# Design review of a minibinder for a thiamine pyrophosphate enzyme

The surface covered by this binder is a largely hydrophobic patch on the target, a thiamine pyrophosphate enzyme N-terminal TPP-binding domain-containing protein. One helical stretch is rich in glycine and alanine, another presents two aromatic rings, and neighboring strands and loops add charged side chains.

Target sequence: MSGTALDTRAARALLTGLVDHGFTLATGVPCSLLAGAFTLLEDTGSDPDLAGLRYVPAPREDSAIGIASGAAVAGERAVVLMQNSGLGYSLNVLTSFNLIYDVPVLLVVSWRGHDGNDAVEHDVIGAELLNLLDLFALPHTVLDHADVAGSVTAVLAQMEQHGRCSVLVVREGI

Starting binder sequence: MKKKFTGMSKSEAIEQTESNIVELVNNILNAVGAFMRVKFGDSFEGLSDDEEKYREKIDEKAEKLAEKIIKKNLDDLAEY

Predicted starting complex, target first:
């Protein structure tokens, strides 16, 4: 599982895609399935393709939503990266603020437990992630590693169409 | 909009409305404050003219959102 060199190609495609769509801020809580993305985010200033994207780590996922929501109110684009369990921490702010007053934020959510072959603490959230997103009418796209730029375009089109917080779901490590 | 006060007295509905407004306005202030600290650091001193103008624009947008929240909550109460 984690004994190989970190492949950041998909993460780079994701982050450059976001920069190309005008994103200036990334925040969130590191997790293993997004390790490539967080590695790149820790050093965006030294990467000319990512230098326009500032990374601010958050102590908890709901704090990350708060930062991104402030950016959205200011008219800037921010992305929040988290593990699917962090969506539980985020539900209070999402349901009591973002979804009521149309303050849309993009979430990149890693999908631990999606096939049941993960640590046992991921079984419940893994089985129910898409059902949870559907319950709260959160538009979502599962990242296609063969077409990361297309996946970014798709989820952002959904976010623009619906004016709602939207989720790019990451099933395989990036 | 759907009724939010089923089973409440009028005084209870007023109290709930006041609590909702305070909570949601505080959420706006906290979110905008967190973003401004990311953008400008913990101190807002020494901002250039362009940075101060941008800060003022953010404040105006936050105020407009707060006004929408207040209005919606008061409209809901008025229907009760």
């Amino acid at each position: 599982m984690s004994g190989t060199a970190l492949d950041t190609r998909a993460a780079r495609a994701l982050l450059t895609g976001l920069v190309d769509h005008g994103f200036t801020l990334a925040t969130g809580v590191p997790c293993s399935l997004l390790a490539g993305a967080f590695t790149l985010l820790e050093d965006t200033g030294s990467d000319p393709d990512l230098a326009g994207l500032r990374y601010v780590p958050a102590p908890r996922e709901d704090s990350a939503i708060g930062i991104a929501s402030g950016a959205a109110v200011a008219g800037e684009r921010a992305v929040v990266l988290m593990q699917n369990s962090g969506l539980g921490y985020s539900l209070n702010v999402l349901t009591s603020f973002n979804l009521i007053y149309d303050v849309p934020v993009l979430l990149v959510v890693s999908w631990r437990g999606h096939d049941g072959n993960d640590a046992v603490e991921h079984d419940v959230i893994g089985a129910e992630l898409l059902n949870l997103l559907d319950l709260f009418a959160l538009p979502h796209t599962v990242l296609d590693h063969a077409d990361v730029a297309g996946s970014v375009t798709a989820v952002l089109a959904q976010m623009e169409q619906h004016g709602r917080c939207s989720v790019l779901v990451v099933r395989e490590g990036i | 909009m759907k009724k939010k006060f089923t089973g409440m007295s009028k005084s209870e509905a007023i109290e709930q409305t006041e609590s909702n407004i305070v909570e949601l306005v505080n959420n706006i202030l906290n979110a905008v404050g967190a973003f401004m600290r990311v953008k400008f650091g913990d101190s807002f001193e020494g901002l250039s003219d362009d940075e101060e103008k941008y800060r003022e624009k953010i404040d105006e947008k936050a105020e407009k959102l707060a006004e929408k929240i207040i209005k919606k909550n008061l409209d809901d109460l008025a229907e009760y």

The 80-residue minibinder met this surface with two helices. All structures and binding outcomes described here were computed, and none was measured. Each variant was made from, and compared with, the baseline, meaning the best design up to that point. Residues belong to the binder unless identified as the target's.

1. Leu24His and Asn27Met changed two first-helix residues that had rested on target Tyr101 and Phe97, respectively. The pair was predicted to improve binding and became the baseline. His24 kept the tyrosine contact and added a hydrogen bond, Met27 lay against the phenylalanine, and Lys72 reached target Ile100. The new bond, the more hydrophobic partner for the ring, or both may have helped.

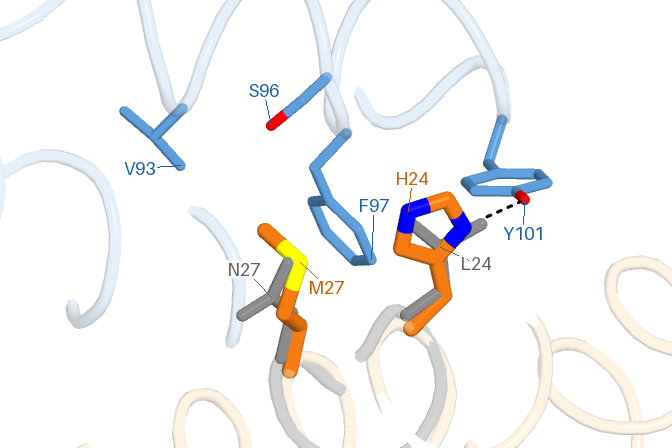
Leu24His and Asn27Met near target Phe97 and Tyr101, with old side chains in gray, new ones in orange and target residues in blue. Throughout, dashed lines are the polar contacts of just the one model drawn; the description keeps to bonds found in a majority of the models.

2. Tyr54His replaced a residue that touched and hydrogen-bonded to target Glu76, while Ile69Thr altered a contact with target Tyr101. The modelled interaction was essentially unchanged, and the baseline stayed. His54 only grazed the glutamate, Thr69 still met the tyrosine, and Leu65 settled against target Val73. The lost hydrogen bond was perhaps dispensable, or offset by the new packing.

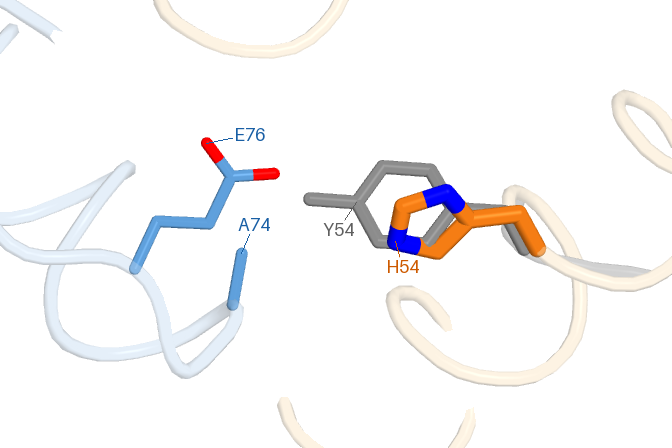
Tyr54His beside target Ala74 and Glu76.

3. Val38Lys came with Lys68Met. Val38 had touched target Val56 and hydrogen-bonded through its backbone to target Arg54; Lys68 had bonded to the backbone of target Tyr101 and formed a salt bridge with target Asp102. The variant was computed to be unfavorable and was dropped. Lys38 kept the valine contact, but all three polar links disappeared, as did the bond from Asn73 to target Tyr101. Methionine cannot replace lysine's charged, hydrogen-donating tip, which may explain part of the loss.

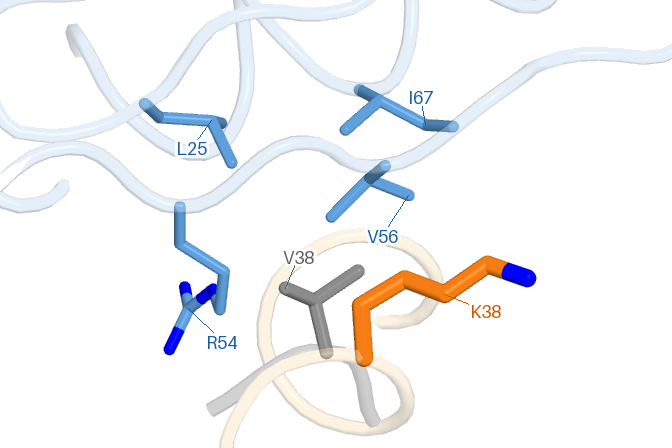
Val38Lys with target Leu25, Arg54, Val56 and Ile67.

4. Lys61Tyr and Ala62Ile altered neighbors in the second helix. Lys61 had lain across target Val73 and Ala74, hydrogen-bonding to the latter's backbone, while Ala62 scarcely reached target Val73. These swaps were predicted to impair binding and were not kept. Tyr61 extended its packing to target Gly75 but made no backbone bond, and Ile62 remained peripheral. Added packing, including some from Leu65 and Lys68, apparently did not make up for that bond.

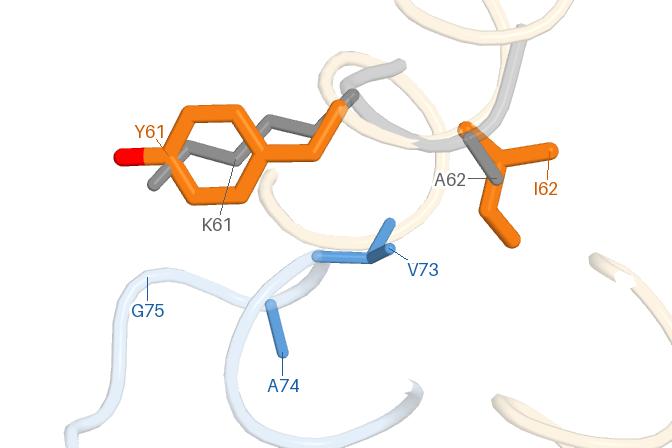
Lys61Tyr and Ala62Ile next to target Val73, Ala74 and Gly75.

5. Lys39Asn replaced the salt-bridge partner of target Glu76, and Ile58Val shortened a side chain resting on target Ala74. Together they were predicted to be harmless, with no gain to displace the baseline. Asn39 hydrogen-bonded to target Arg54 instead, and Val58 still reached the alanine. One polar contact may simply have stood in for another.

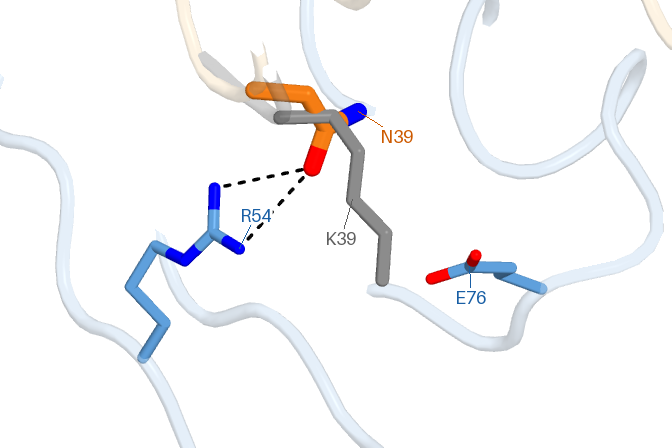
Lys39Asn with target Arg54 and Glu76.

6. Lys61Leu changed the residue bonded to the backbone of target Ala74, and Ile69Lys the one leaning on target Tyr101. The modelled interaction got much weaker, and the baseline stood. The binder could not be placed reliably, leaving no new contacts to interpret. Losing a hydrogen-bond donor and putting charge into a hydrophobic contact were both plausible causes.

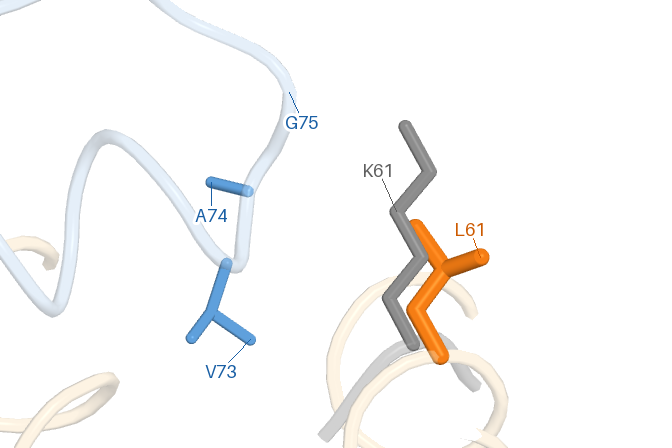
Lys61Leu near target Val73, Ala74 and Gly75.

7. Ala34Val and Ile69Phe enlarged two residues, the first just brushing target Ile67 and the second set against target Tyr101. This combination was computed to be strongly unfavorable and was discarded. No dependable bound arrangement emerged. Crowding was possible at either position, and valine also suits a helix less well than alanine, so neither swap could be singled out.

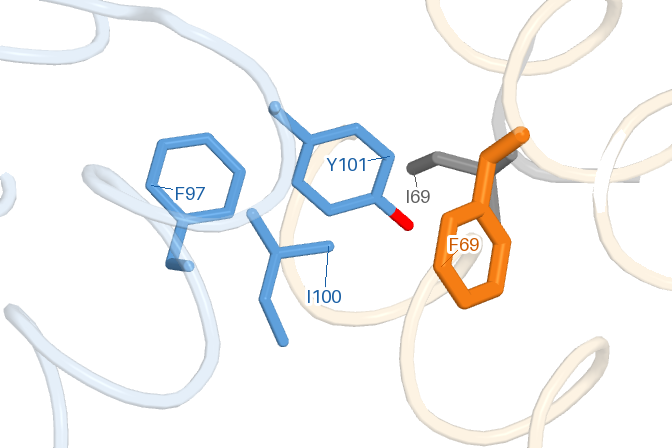
Ile69Phe with target Phe97, Ile100 and Tyr101.

8. Lys61Arg was paired with Leu65Met. The lysine had engaged target Val73 and Ala74, while the leucine only skimmed target Val73, Phe97, Tyr101 and Val103. The modelled interaction got stronger, and both swaps were carried forward. Arg61 preserved the backbone bond and reached target Gly75, while Met65 nestled against target Val73, Tyr101 and Val103. Ile28 also gained target Val73, although Ala31 lost target Ser69. Flexible methionine may have fitted the hydrophobic surface more closely while arginine maintained the polar link.

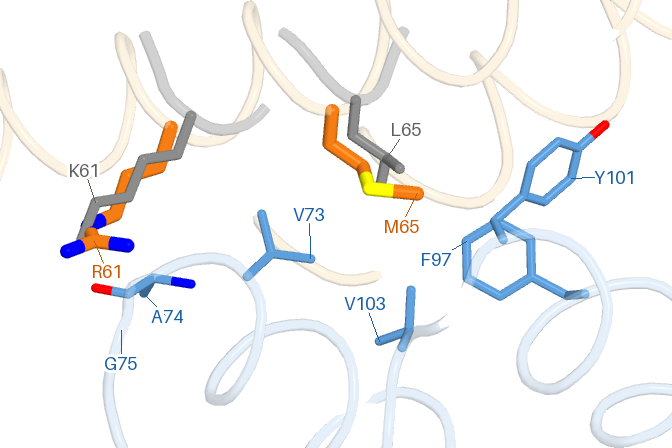
Lys61Arg and Leu65Met among target Val73, Ala74, Tyr101 and Val103.

9. His24Phe replaced a hydrogen-bonding partner of target Tyr101, and Ala31Gln lengthened a residue in faint contact with target Gly66 and Gly70. Predicted binding hardly moved, so neither was adopted. Phe24 lay on target Ser96 and Phe97 instead, Gln31 met target Gly66, and Phe35 lost target Leu25. The gains and losses seemingly cancelled.

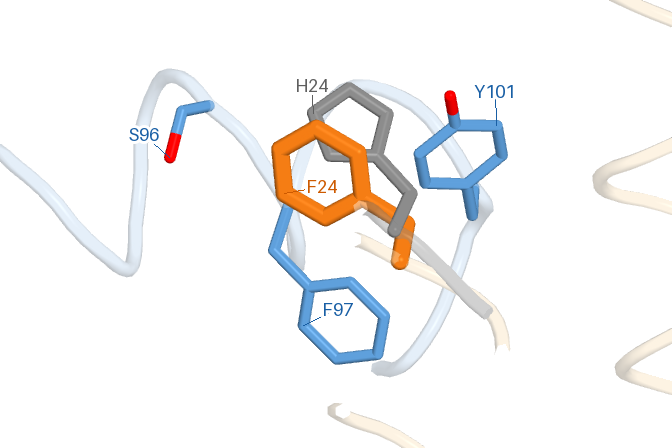
His24Phe beside target Ser96, Phe97 and Tyr101.

10. Ile28Leu, made alone, moved the branch point of a side chain touching target Val73 and Phe97. The swap was computed to be favorable and entered the baseline. Leu28 kept both partners, while Met27 gained target Val93 and Ala31 closed onto target Gly66 and Ser69. Since the two side chains are equal in size, leucine's shape probably let the first helix sit more snugly.

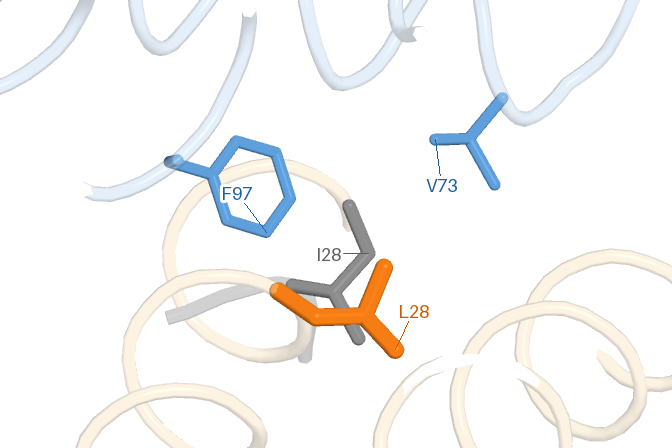
Ile28Leu with target Val73 and Phe97.

11. Ala34Phe put a ring where a methyl group had met target Ile67, and Lys68Leu replaced the lysine linked to target Asp102 and the backbone of target Tyr101. The pair was predicted to be harmful and was set aside. Phe34 kept its partner, but Leu68 made no lasting contact; Ala31 also lost target Gly66, and Arg61 its packing against target Val73. The missing lysine interactions were a likely cost, although the ring may also have shifted the binder.

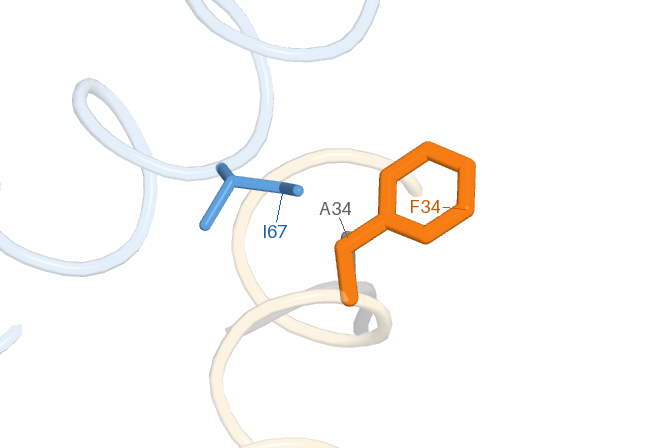
Ala34Phe next to target Ile67.

12. Phe35Asn was combined with Ile69Ser. Phe35 had spanned target Leu25, Gly70, Ala71, Ala74 and Glu76, and Ile69 had adjoined target Tyr101. The swaps were predicted to impair binding severely and were rejected. The binder's position became uncertain. Small polar side chains presumably could not cover the nonpolar surface that the originals had buried.

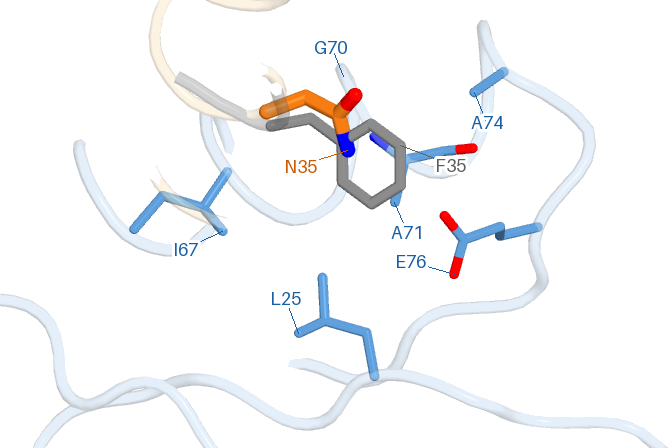
Phe35Asn among target Leu25, Gly70, Ala71, Ala74 and Glu76.

13. Phe35Leu exchanged the same broadly packed ring for an aliphatic side chain, while Lys39Arg changed the salt-bridge partner of target Glu76. The modelled interaction became far weaker, leaving the baseline in place. Leu35 reached only target Gly70 and Ala71, Ala31 lost target Gly66, and Val32 lost target Val73, though Arg61 gained target Gly75. Arg39 kept the salt bridge and added a hydrogen bond to target Thr24, so the missing ring was the likelier cause, although it was not tested alone.

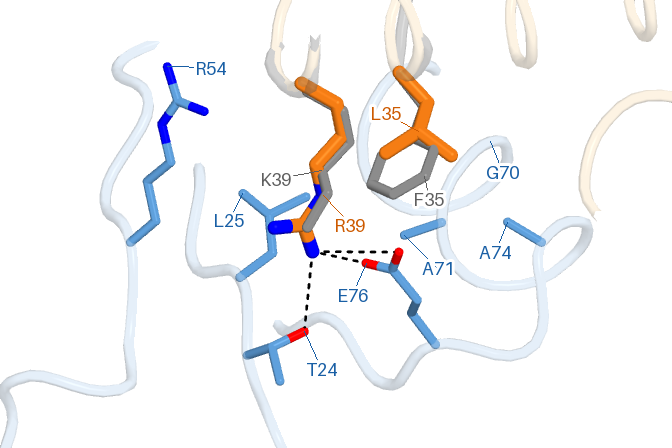
Phe35Leu and Lys39Arg near target Thr24, Gly70, Ala71 and Glu76.

14. Phe35Ser and Ile69Leu changed the ring lying over target Gly70 and its neighbors, and the isoleucine beside target Tyr101. Computed to be highly unfavorable, the variant was not retained. It gave no trustworthy model of the complex. Serine probably left the ring's footprint uncovered, though a cost from Leu69 could not be excluded.

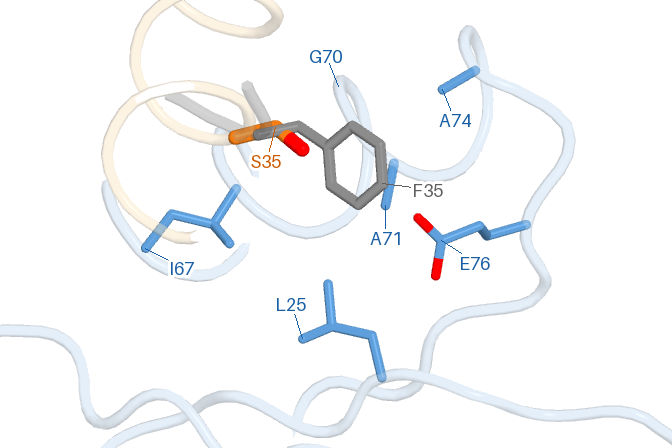
Phe35Ser with target Leu25, Gly70, Ala71, Ala74 and Glu76.

15. Met65Leu restored the starting residue where methionine had contacted target Val73, Tyr101 and Val103. The reversal was predicted to be neutral, and Met65 stayed in the baseline. Leu65 held only target Val103 and Arg61 lost its bond to target Ala74, but Lys68 gained packing against target Tyr101. Methionine's wider reach therefore seemed to matter little in this background.

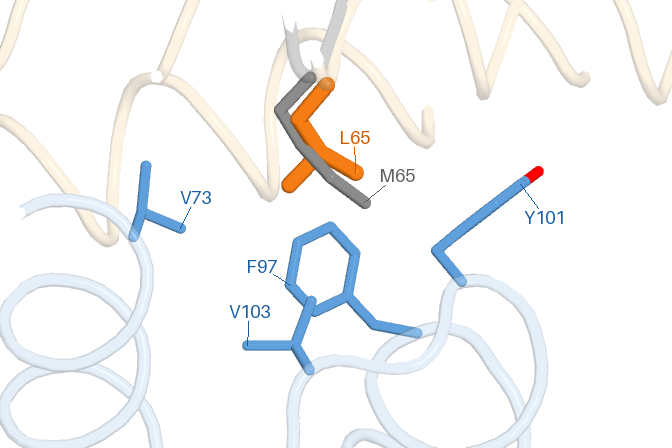
Met65Leu near target Val73, Phe97, Tyr101 and Val103.

16. Arg61Met replaced a residue that lay on target Val73 and Ala74 and now hydrogen-bonded to both backbones; Ile69Leu again reshaped a contact with target Tyr101. The modelled interaction got weaker, and the baseline was kept. Met61 retained only packing against the alanine, whereas Leu69 still met the tyrosine. This pointed to the lost backbone bonds, without isolating them.

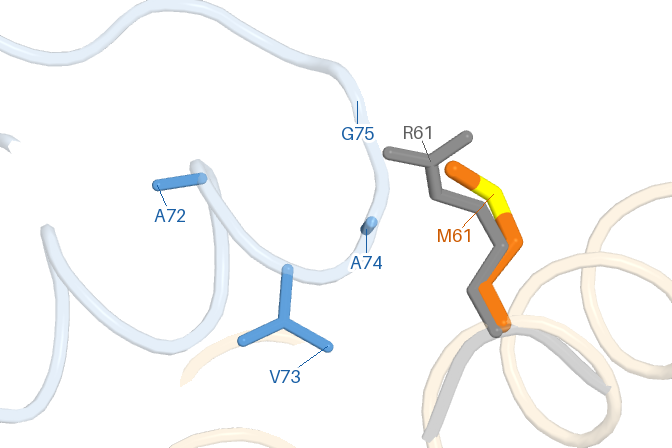
Arg61Met beside target Ala72, Val73, Ala74 and Gly75.

17. Arg61Asn put a short, neutral amide in place of the arginine bonded to the backbones of target Val73 and Ala74. The swap was predicted to be harmless but no improvement, so Arg61 remained. Asn61 touched target Val73 and bonded to its backbone, while Val38 lost its packing against target Arg54. Donating a hydrogen bond appeared to matter more here than charge or length.

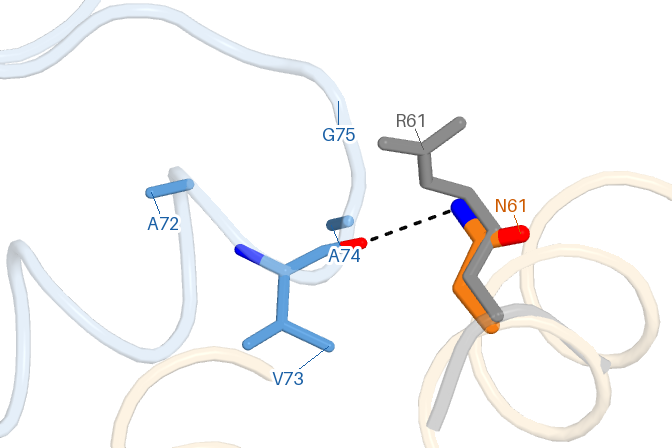
Arg61Asn with target Ala72, Val73, Ala74 and Gly75.

The best design overall was variant 10, carrying Leu24His, Asn27Met, Ile28Leu, Lys61Arg and Leu65Met. Its predicted binding was far better than that of the start, and its interface was modelled with confidence.

Final binder sequence: MKKKFTGMSKSEAIEQTESNIVEHVNMLLNAVGAFMRVKFGDSFEGLSDDEEKYREKIDERAEKMAEKIIKKNLDDLAEY

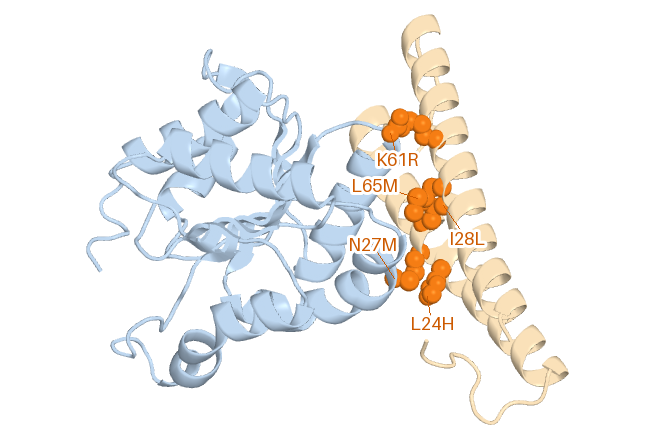
The whole final complex, with the target in pale blue, the binder in pale orange and side chains that differ from the start as orange spheres.

On the first helix, the predictions favored a broad hydrophobic ring, Phe35, over the target's glycine- and alanine-rich stretch. They preferred leucine to isoleucine at position 28, against target Val73 and Phe97, the only gain traced to a single swap. His24 and Met27 were favored as a pair, offering a hydrogen bond to target Tyr101 and nonpolar cover for target Val93 and Phe97.

On the second helix, the predictions favored a hydrogen-bond donor at position 61 that reached the backbone of target Val73 or Ala74, as arginine, lysine and asparagine did. Methionine or leucine served at 65, with lysine at 68 facing target Asp102 and isoleucine at 69 against target Tyr101. Threonine at 69 and the swaps at 39, 54 and 58 were tolerated in the pairs tried.

The predictions argued against shrinking Phe35, removing the backbone bond at 61, making 68 nonpolar, enlarging Ala34, or placing lysine, phenylalanine or serine at 69. Each of these cautions came from paired swaps, so the best supported were those that recurred with a consistent explanation, at positions 35, 61 and 68.